A binder for RelE, an addiction module toxin from Bacillota, faces a mixed chemical problem. The site combines flexible, positively charged side chains with aromatic and aliphatic ones, and any polar group that is buried on binding must make up for the water it loses.

Target sequence: MAYKVFYDSRAVDDLAKIDNSSKRIILKTISRVAENPLSRAEGGYGWPLGNKSGRDLTNLLKIKMRGLGYRVVYQLKRTEESMEIIVIGVRADEEVYRLAYERILNNK

Starting design, a 64-residue minibinder: QKWIKYTNKEALIKGYFELFGEEDEEEKKEYEKMSFKELKEQIEIDGVELKKDENGNYLIRFIQ

Folding the sequences together gives this model.
Amino acid sequence: MAYKVFYDSRAVDDLAKIDNSSKRIILKTISRVAENPLSRAEGGYGWPLGNKSGRDLTNLLKIKMRGLGYRVVYQLKRTEESMEIIVIGVRADEEVYRLAYERILNNK
Amino acid sequence: QKWIKYTNKEALIKGYFELFGEEDEEEKKEYEKMSFKELKEQIEIDGVELKKDENGNYLIRFIQ
């Protein structure tokens, strides 16, 4: 059963900066992952971020789109069967992870 | 449309990570545990096409 997909308003802003052809592929990929967004260990497509340099990124997972050079970070809410897109960014993994952490802490 | 051919799964995974300049050994080990079906699904999420030829070789191609 597919998880419901929600977007942080700042992730919507991330998408607005991306060309239409890449945006279409990113959205299709998010929909594909939403069919099973659990971690790899749980049989899903998601790659957990875990703890990074003292940051608790538990329940944050990533999608790597290596061909396009994009990363998507989402928060998984298992009870609600939903996923919230937190960051959509280009390849700089550390930057994307830091931004995801900041957005989670500043959750309005 | 340039297919890249690998003769076995180990060669595919090594070559795949080299193509993207990635050396995450933990992620590589997860790929090594995957069945062909799982690999195909994951690699296609990455934006790369994966198939097998009739001799069991692995073929990959970038989708733009």

Each variant is made from the incumbent, the best design so far, and compared with it. All structures and outcomes are computed predictions, untested by experiment.

## Variant 1: I45Y

The binder's I45, in helix 3, rests against the target's V33 and Y45. Replacing it with tyrosine is computed to be unfavorable. No reliable binding mode emerges, perhaps because the larger ring does not fit the space isoleucine fills.

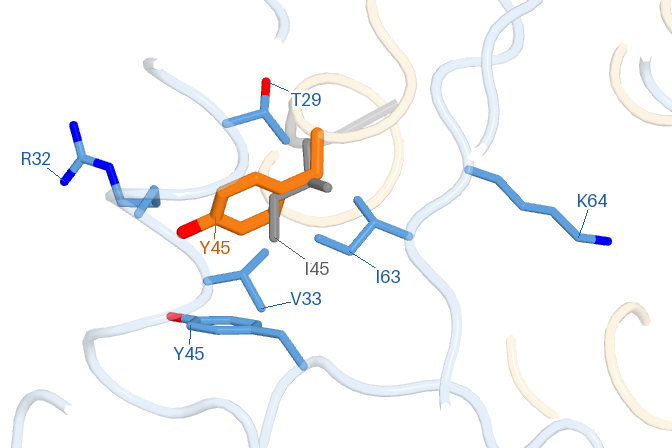
I45Y, with the old side chain gray, the new one orange, and target residues including V33 and Y45 blue. These views use one predicted model apiece and draw its polar contacts as dashes; some don't hold up in repeat predictions, and the text doesn't count them.

## Variant 2: Y16F

In helix 1, the binder's Y16 lies against the target's R66. Removing its hydroxyl is computed to be neutral, and the incumbent stays. Phenylalanine keeps the contact, suggesting that the ring is what matters here.

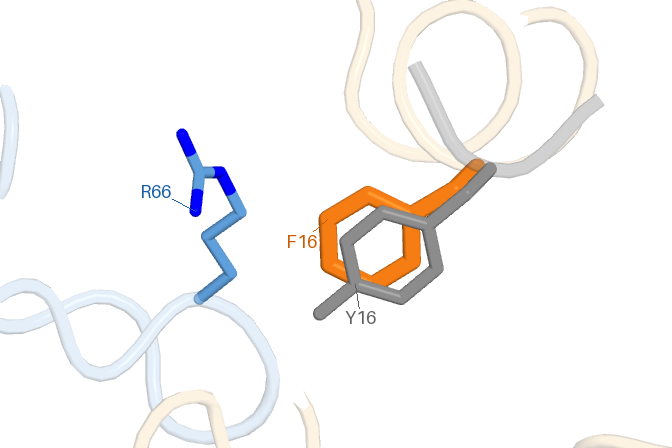
Y16F beside the target's R66.

## Variant 3: E30R

The binder's E30, in helix 2, touches the target's W47. Charge reversal is computed to be unfavorable. The model cannot place this variant with confidence; repulsion from the nearby target R40 is a plausible cause.

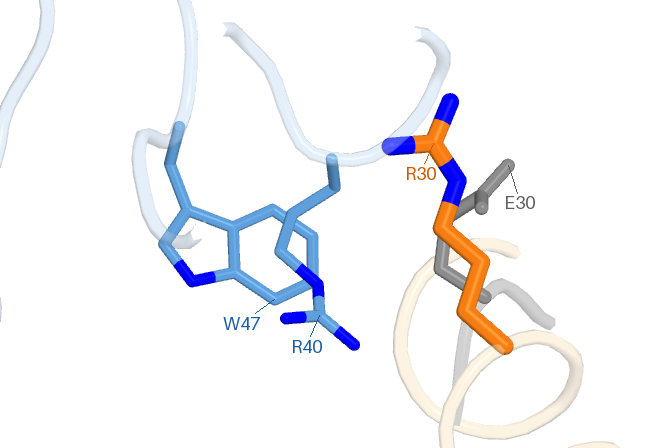
E30R with the target's R40 and W47.

## Variant 4: F17D and E30Q

The binder's F17 only grazes the target's R66, while its E30 touches the target's W47. Together the mutations are computed to make little difference, and neither is kept. Q30 preserves the tryptophan contact. D17 forms a salt bridge with R66, but the binder's E27 and D46 lose theirs, so the arginine may simply have exchanged partners.

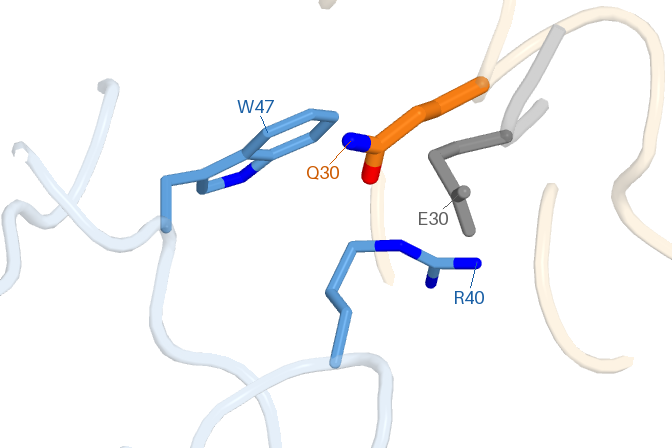
E30Q with the target's R40 and W47.

## Variant 5: F62P

The binder's F62, in strand 3, has no lasting contact with the target. Proline here is computed to be strongly favorable, and this variant becomes the incumbent. P62 makes no steady contact either, although the binder's E27 gains a salt bridge to target K62 and its I45 reaches target R32. Local contacts do not explain the gain; proline's restricted backbone may act indirectly.

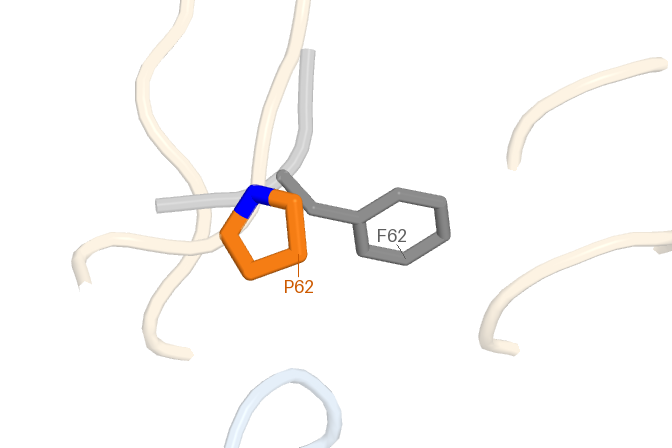
F62P, with no target residue close enough to be drawn.

## Variant 6: D46F

The binder's D46, in helix 3, forms a salt bridge with the target's R66 and backbone-to-backbone hydrogen bonds with R66 and G67. Phenylalanine is computed to be strongly unfavorable. The complex becomes uncertain, probably because the ring removes the charge pairing and crowds a close backbone approach.

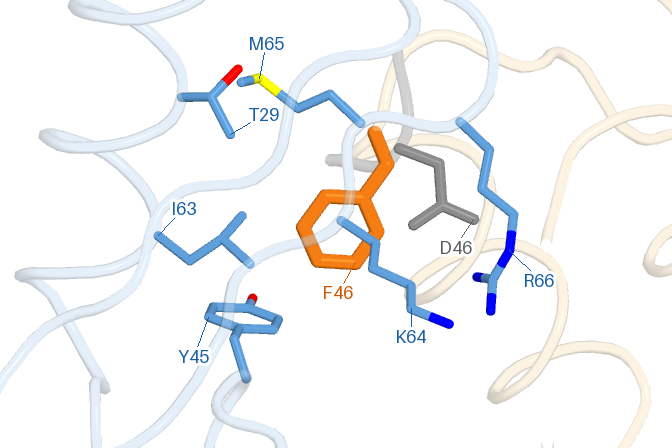
D46F near target residues including K64, M65 and R66.

## Variant 7: E41K

In helix 3, the binder's E41 skims the target's R32 and Y45. The change to lysine is computed to be unfavorable. K41 settles against Y45, and the binder's E30 gains a salt bridge to target R40, but a positive charge near R32 may cost more than these contacts return.

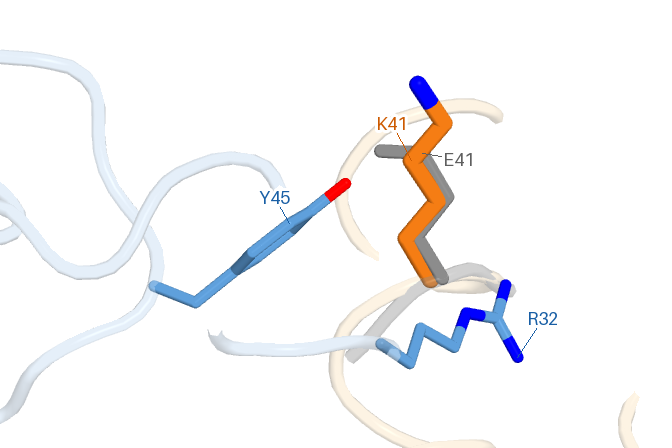
E41K with the target's R32 and Y45.

## Variant 8: I45H

The incumbent's I45 touches the target's R32, V33 and Y45. Histidine is computed to be strongly unfavorable, leaving no trustworthy arrangement of the chains. Like tyrosine, it brings a flat ring with polar atoms to a spot that seems to suit a branched hydrocarbon.

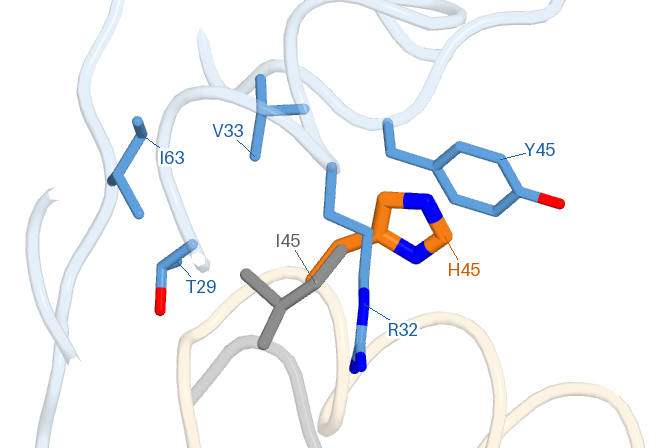
I45H among target residues including R32, V33 and Y45.

## Variant 9: E22K and Y31F

The binder's loop residue E22 pairs with the target's K64 and R71; its Y31 touches target W47 and hydrogen-bonds to target R66. The double mutation is computed to be unfavorable. K22 has no stable partner, and F31 keeps the tryptophan contact without the hydrogen bond. Either loss could be responsible, and a new salt bridge from binder D24 to K64 apparently does not compensate.

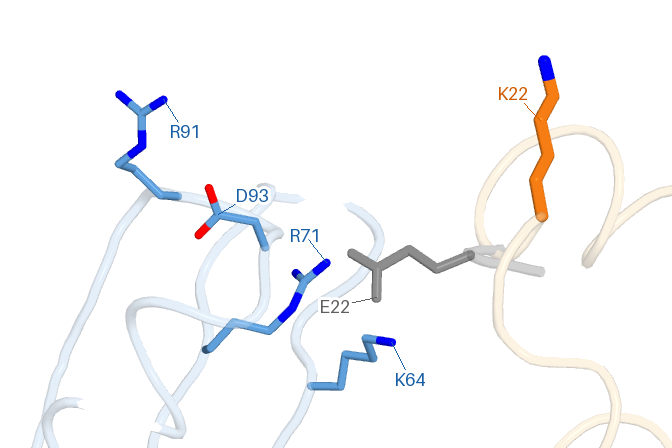
E22K with the target's K64, R71, R91 and D93.

## Variant 10: Y16F and E27K

The binder's Y16 touches the target's R66, while its E27, in helix 2, lies against target W47 and forms salt bridges with K62, K64 and R66. This combination is computed to be strongly unfavorable, with no dependable docking. Because Y16F alone was neutral in the starting design, suspicion falls on E27K, which puts a positive charge into a basic cluster.

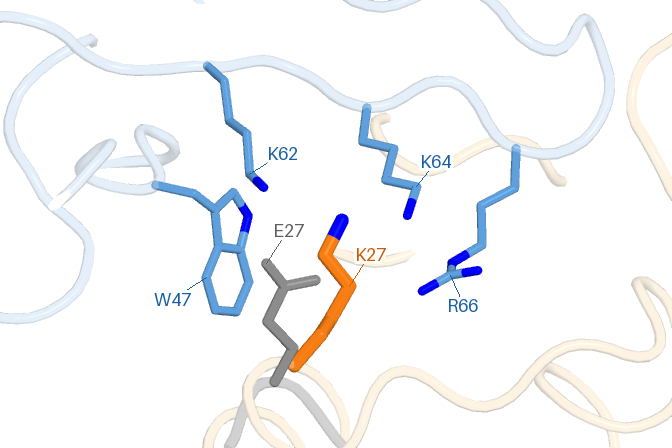
E27K with the target's W47, K62, K64 and R66.

## Variant 11: Q42V

The binder's Q42, in helix 3, both touches and hydrogen-bonds to the target's W47. For valine, the computed effect is strongly unfavorable. V42 only brushes W47 and target R40, and the binder's Y31 loses its hydrogen bond to target R66. Valine seems to lack both the reach and the polar tip needed here.

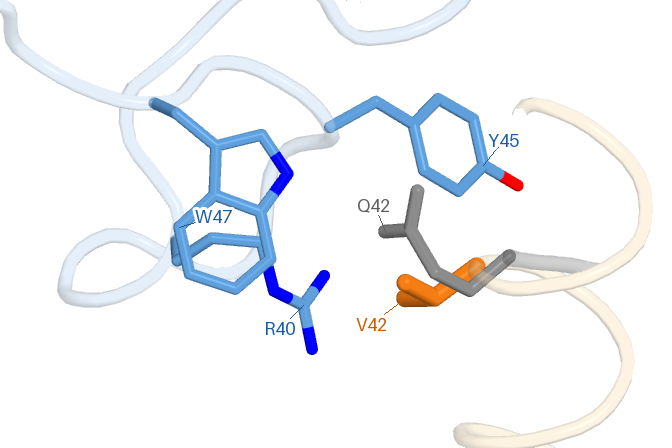
Q42V with the target's R40, Y45 and W47.

## Variant 12: F20D

The binder's F20, in helix 1, rests on the target's R66. Aspartate is computed to be unfavorable. D20 forms salt bridges with target R66 and R71, yet the binder's I45 loses contact with target V33. Exposed ion pairs may be a poor exchange for an aromatic face against arginine.

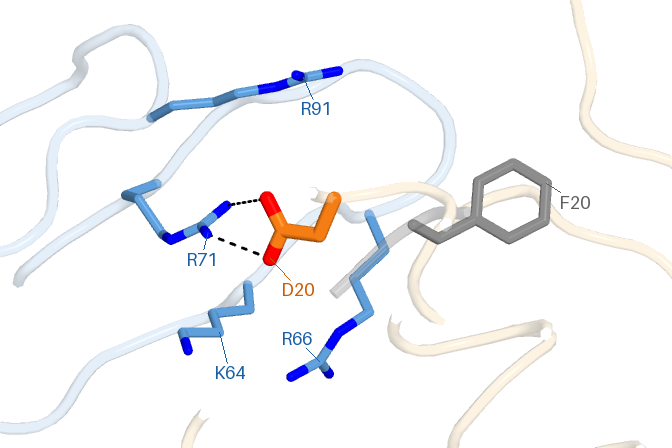
F20D, with the old binder laid onto the new pose, near the target's K64, R66, R71 and R91.

## Variant 13: E30R and D46A

The binder's E30 touches the target's W47, and its D46 engages target R66 and G67. Changing both is computed to be strongly unfavorable, and the binder's placement is unresolved. E30R was already harmful in the starting design, so alanine's share is unclear, though it cannot supply the salt bridge to R66.

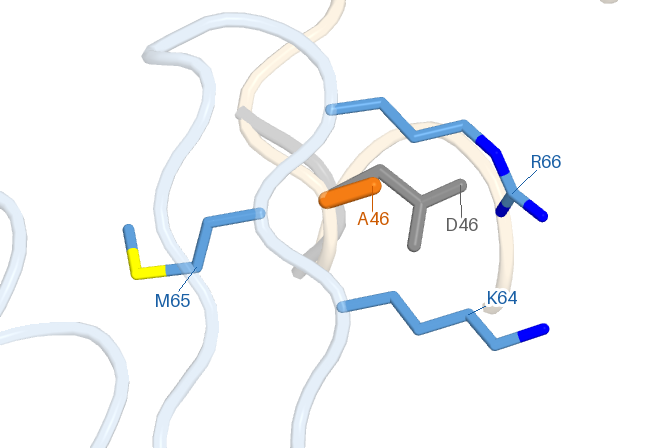
D46A with the target's K64, M65 and R66.

## Variant 14: E22D and E41I

The binder's E22 pairs with the target's K64 and R71, and its E41 lightly contacts target R32 and Y45. The pair is computed to be favorable, and both mutations enter the incumbent. D22 bridges K64 and R66, I41 lies against Y45, and the binder's E30 pairs with target R40. E41K also made these last contacts, so isoleucine may offer them without a charge penalty, but neither mutation can be credited alone.

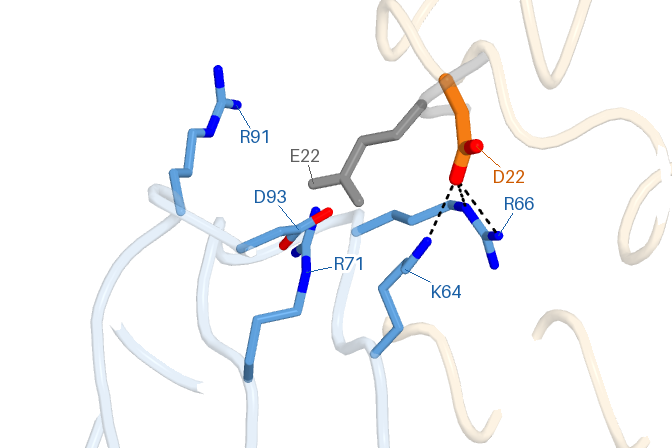
E22D with target residues including K64, R66 and R71.

## Variant 15: D46E

The binder's D46 holds the target's R66 and G67 through the backbone, and R66 by charge as well. Lengthening it is computed to be unfavorable. E46 retains these interactions and also touches target K64, so the contacts do not explain the decline. The longer chain may be costlier to immobilize.

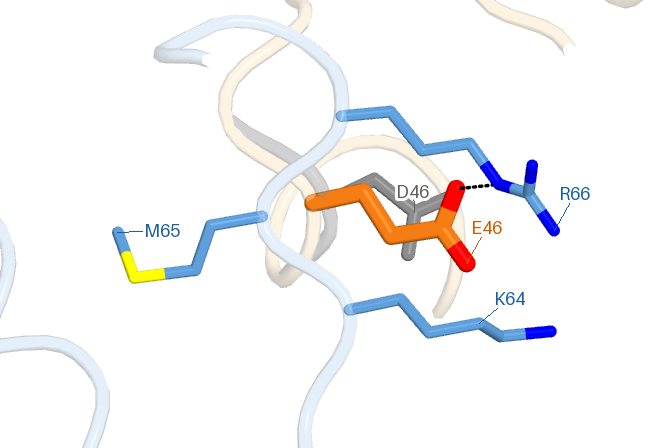
D46E with the target's K64, M65 and R66.

## Variant 16: G47A

The binder's loop residue G47 makes only glancing contact with the target's G67. Alanine is computed to be favorable and is kept. A47 nestles against target M65 and G67, and the binder's P62 now reaches G67 too. The methyl group probably fills a small gap and may steady the loop.

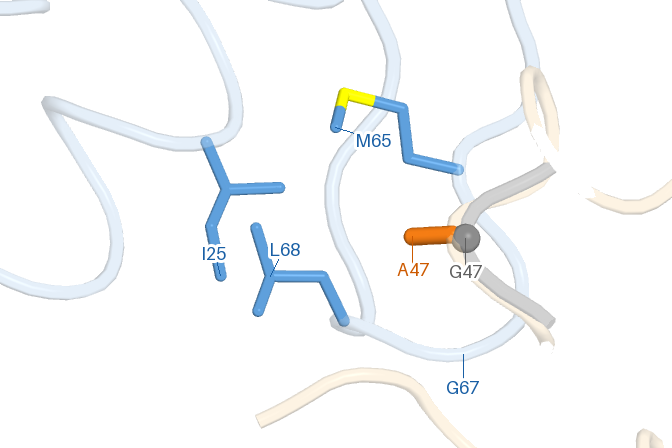
G47A with the target's I25, M65, G67 and L68.

## What the target asks of a binder

The best design carries E22D, E41I, G47A and F62P. It is computed to be far more favorable than the start, with a confidently predicted interface.

Final sequence: QKWIKYTNKEALIKGYFELFGDEDEEEKKEYEKMSFKELKIQIEIDAVELKKDENGNYLIRPIQ

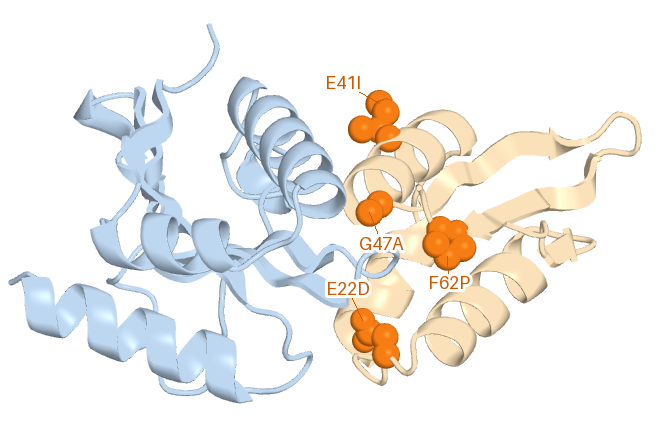
The final complex, with the target pale blue, the binder pale orange, and side chains that differ from the start as orange spheres.

The predictions favor a binder organized around the target's R66 and W47. The basic patch of K62, K64 and R66 is met by acids at binder positions 22, 27 and 46. Aspartate is preferred at 46, whose backbone also bonds to the target loop. Aromatic rings at binder positions 16 and 20 lie against R66, and the binder's Y31 links it to W47. That tryptophan also meets the binder's E30 and M34, and favors the hydrogen-bonding glutamine over valine at 42.

Compact nonpolar side chains complete the modelled interface: the binder's I45 against target V33 and Y45, its I41 against Y45, and its A47 against target M65 and G67. Proline is favored at binder position 62, probably for its backbone shape.

The predictions argue against positive charges facing the basic surface, rings at binder positions 45 and 46, and trading the ring at 20 for an acid. An added salt bridge does not by itself make a better design.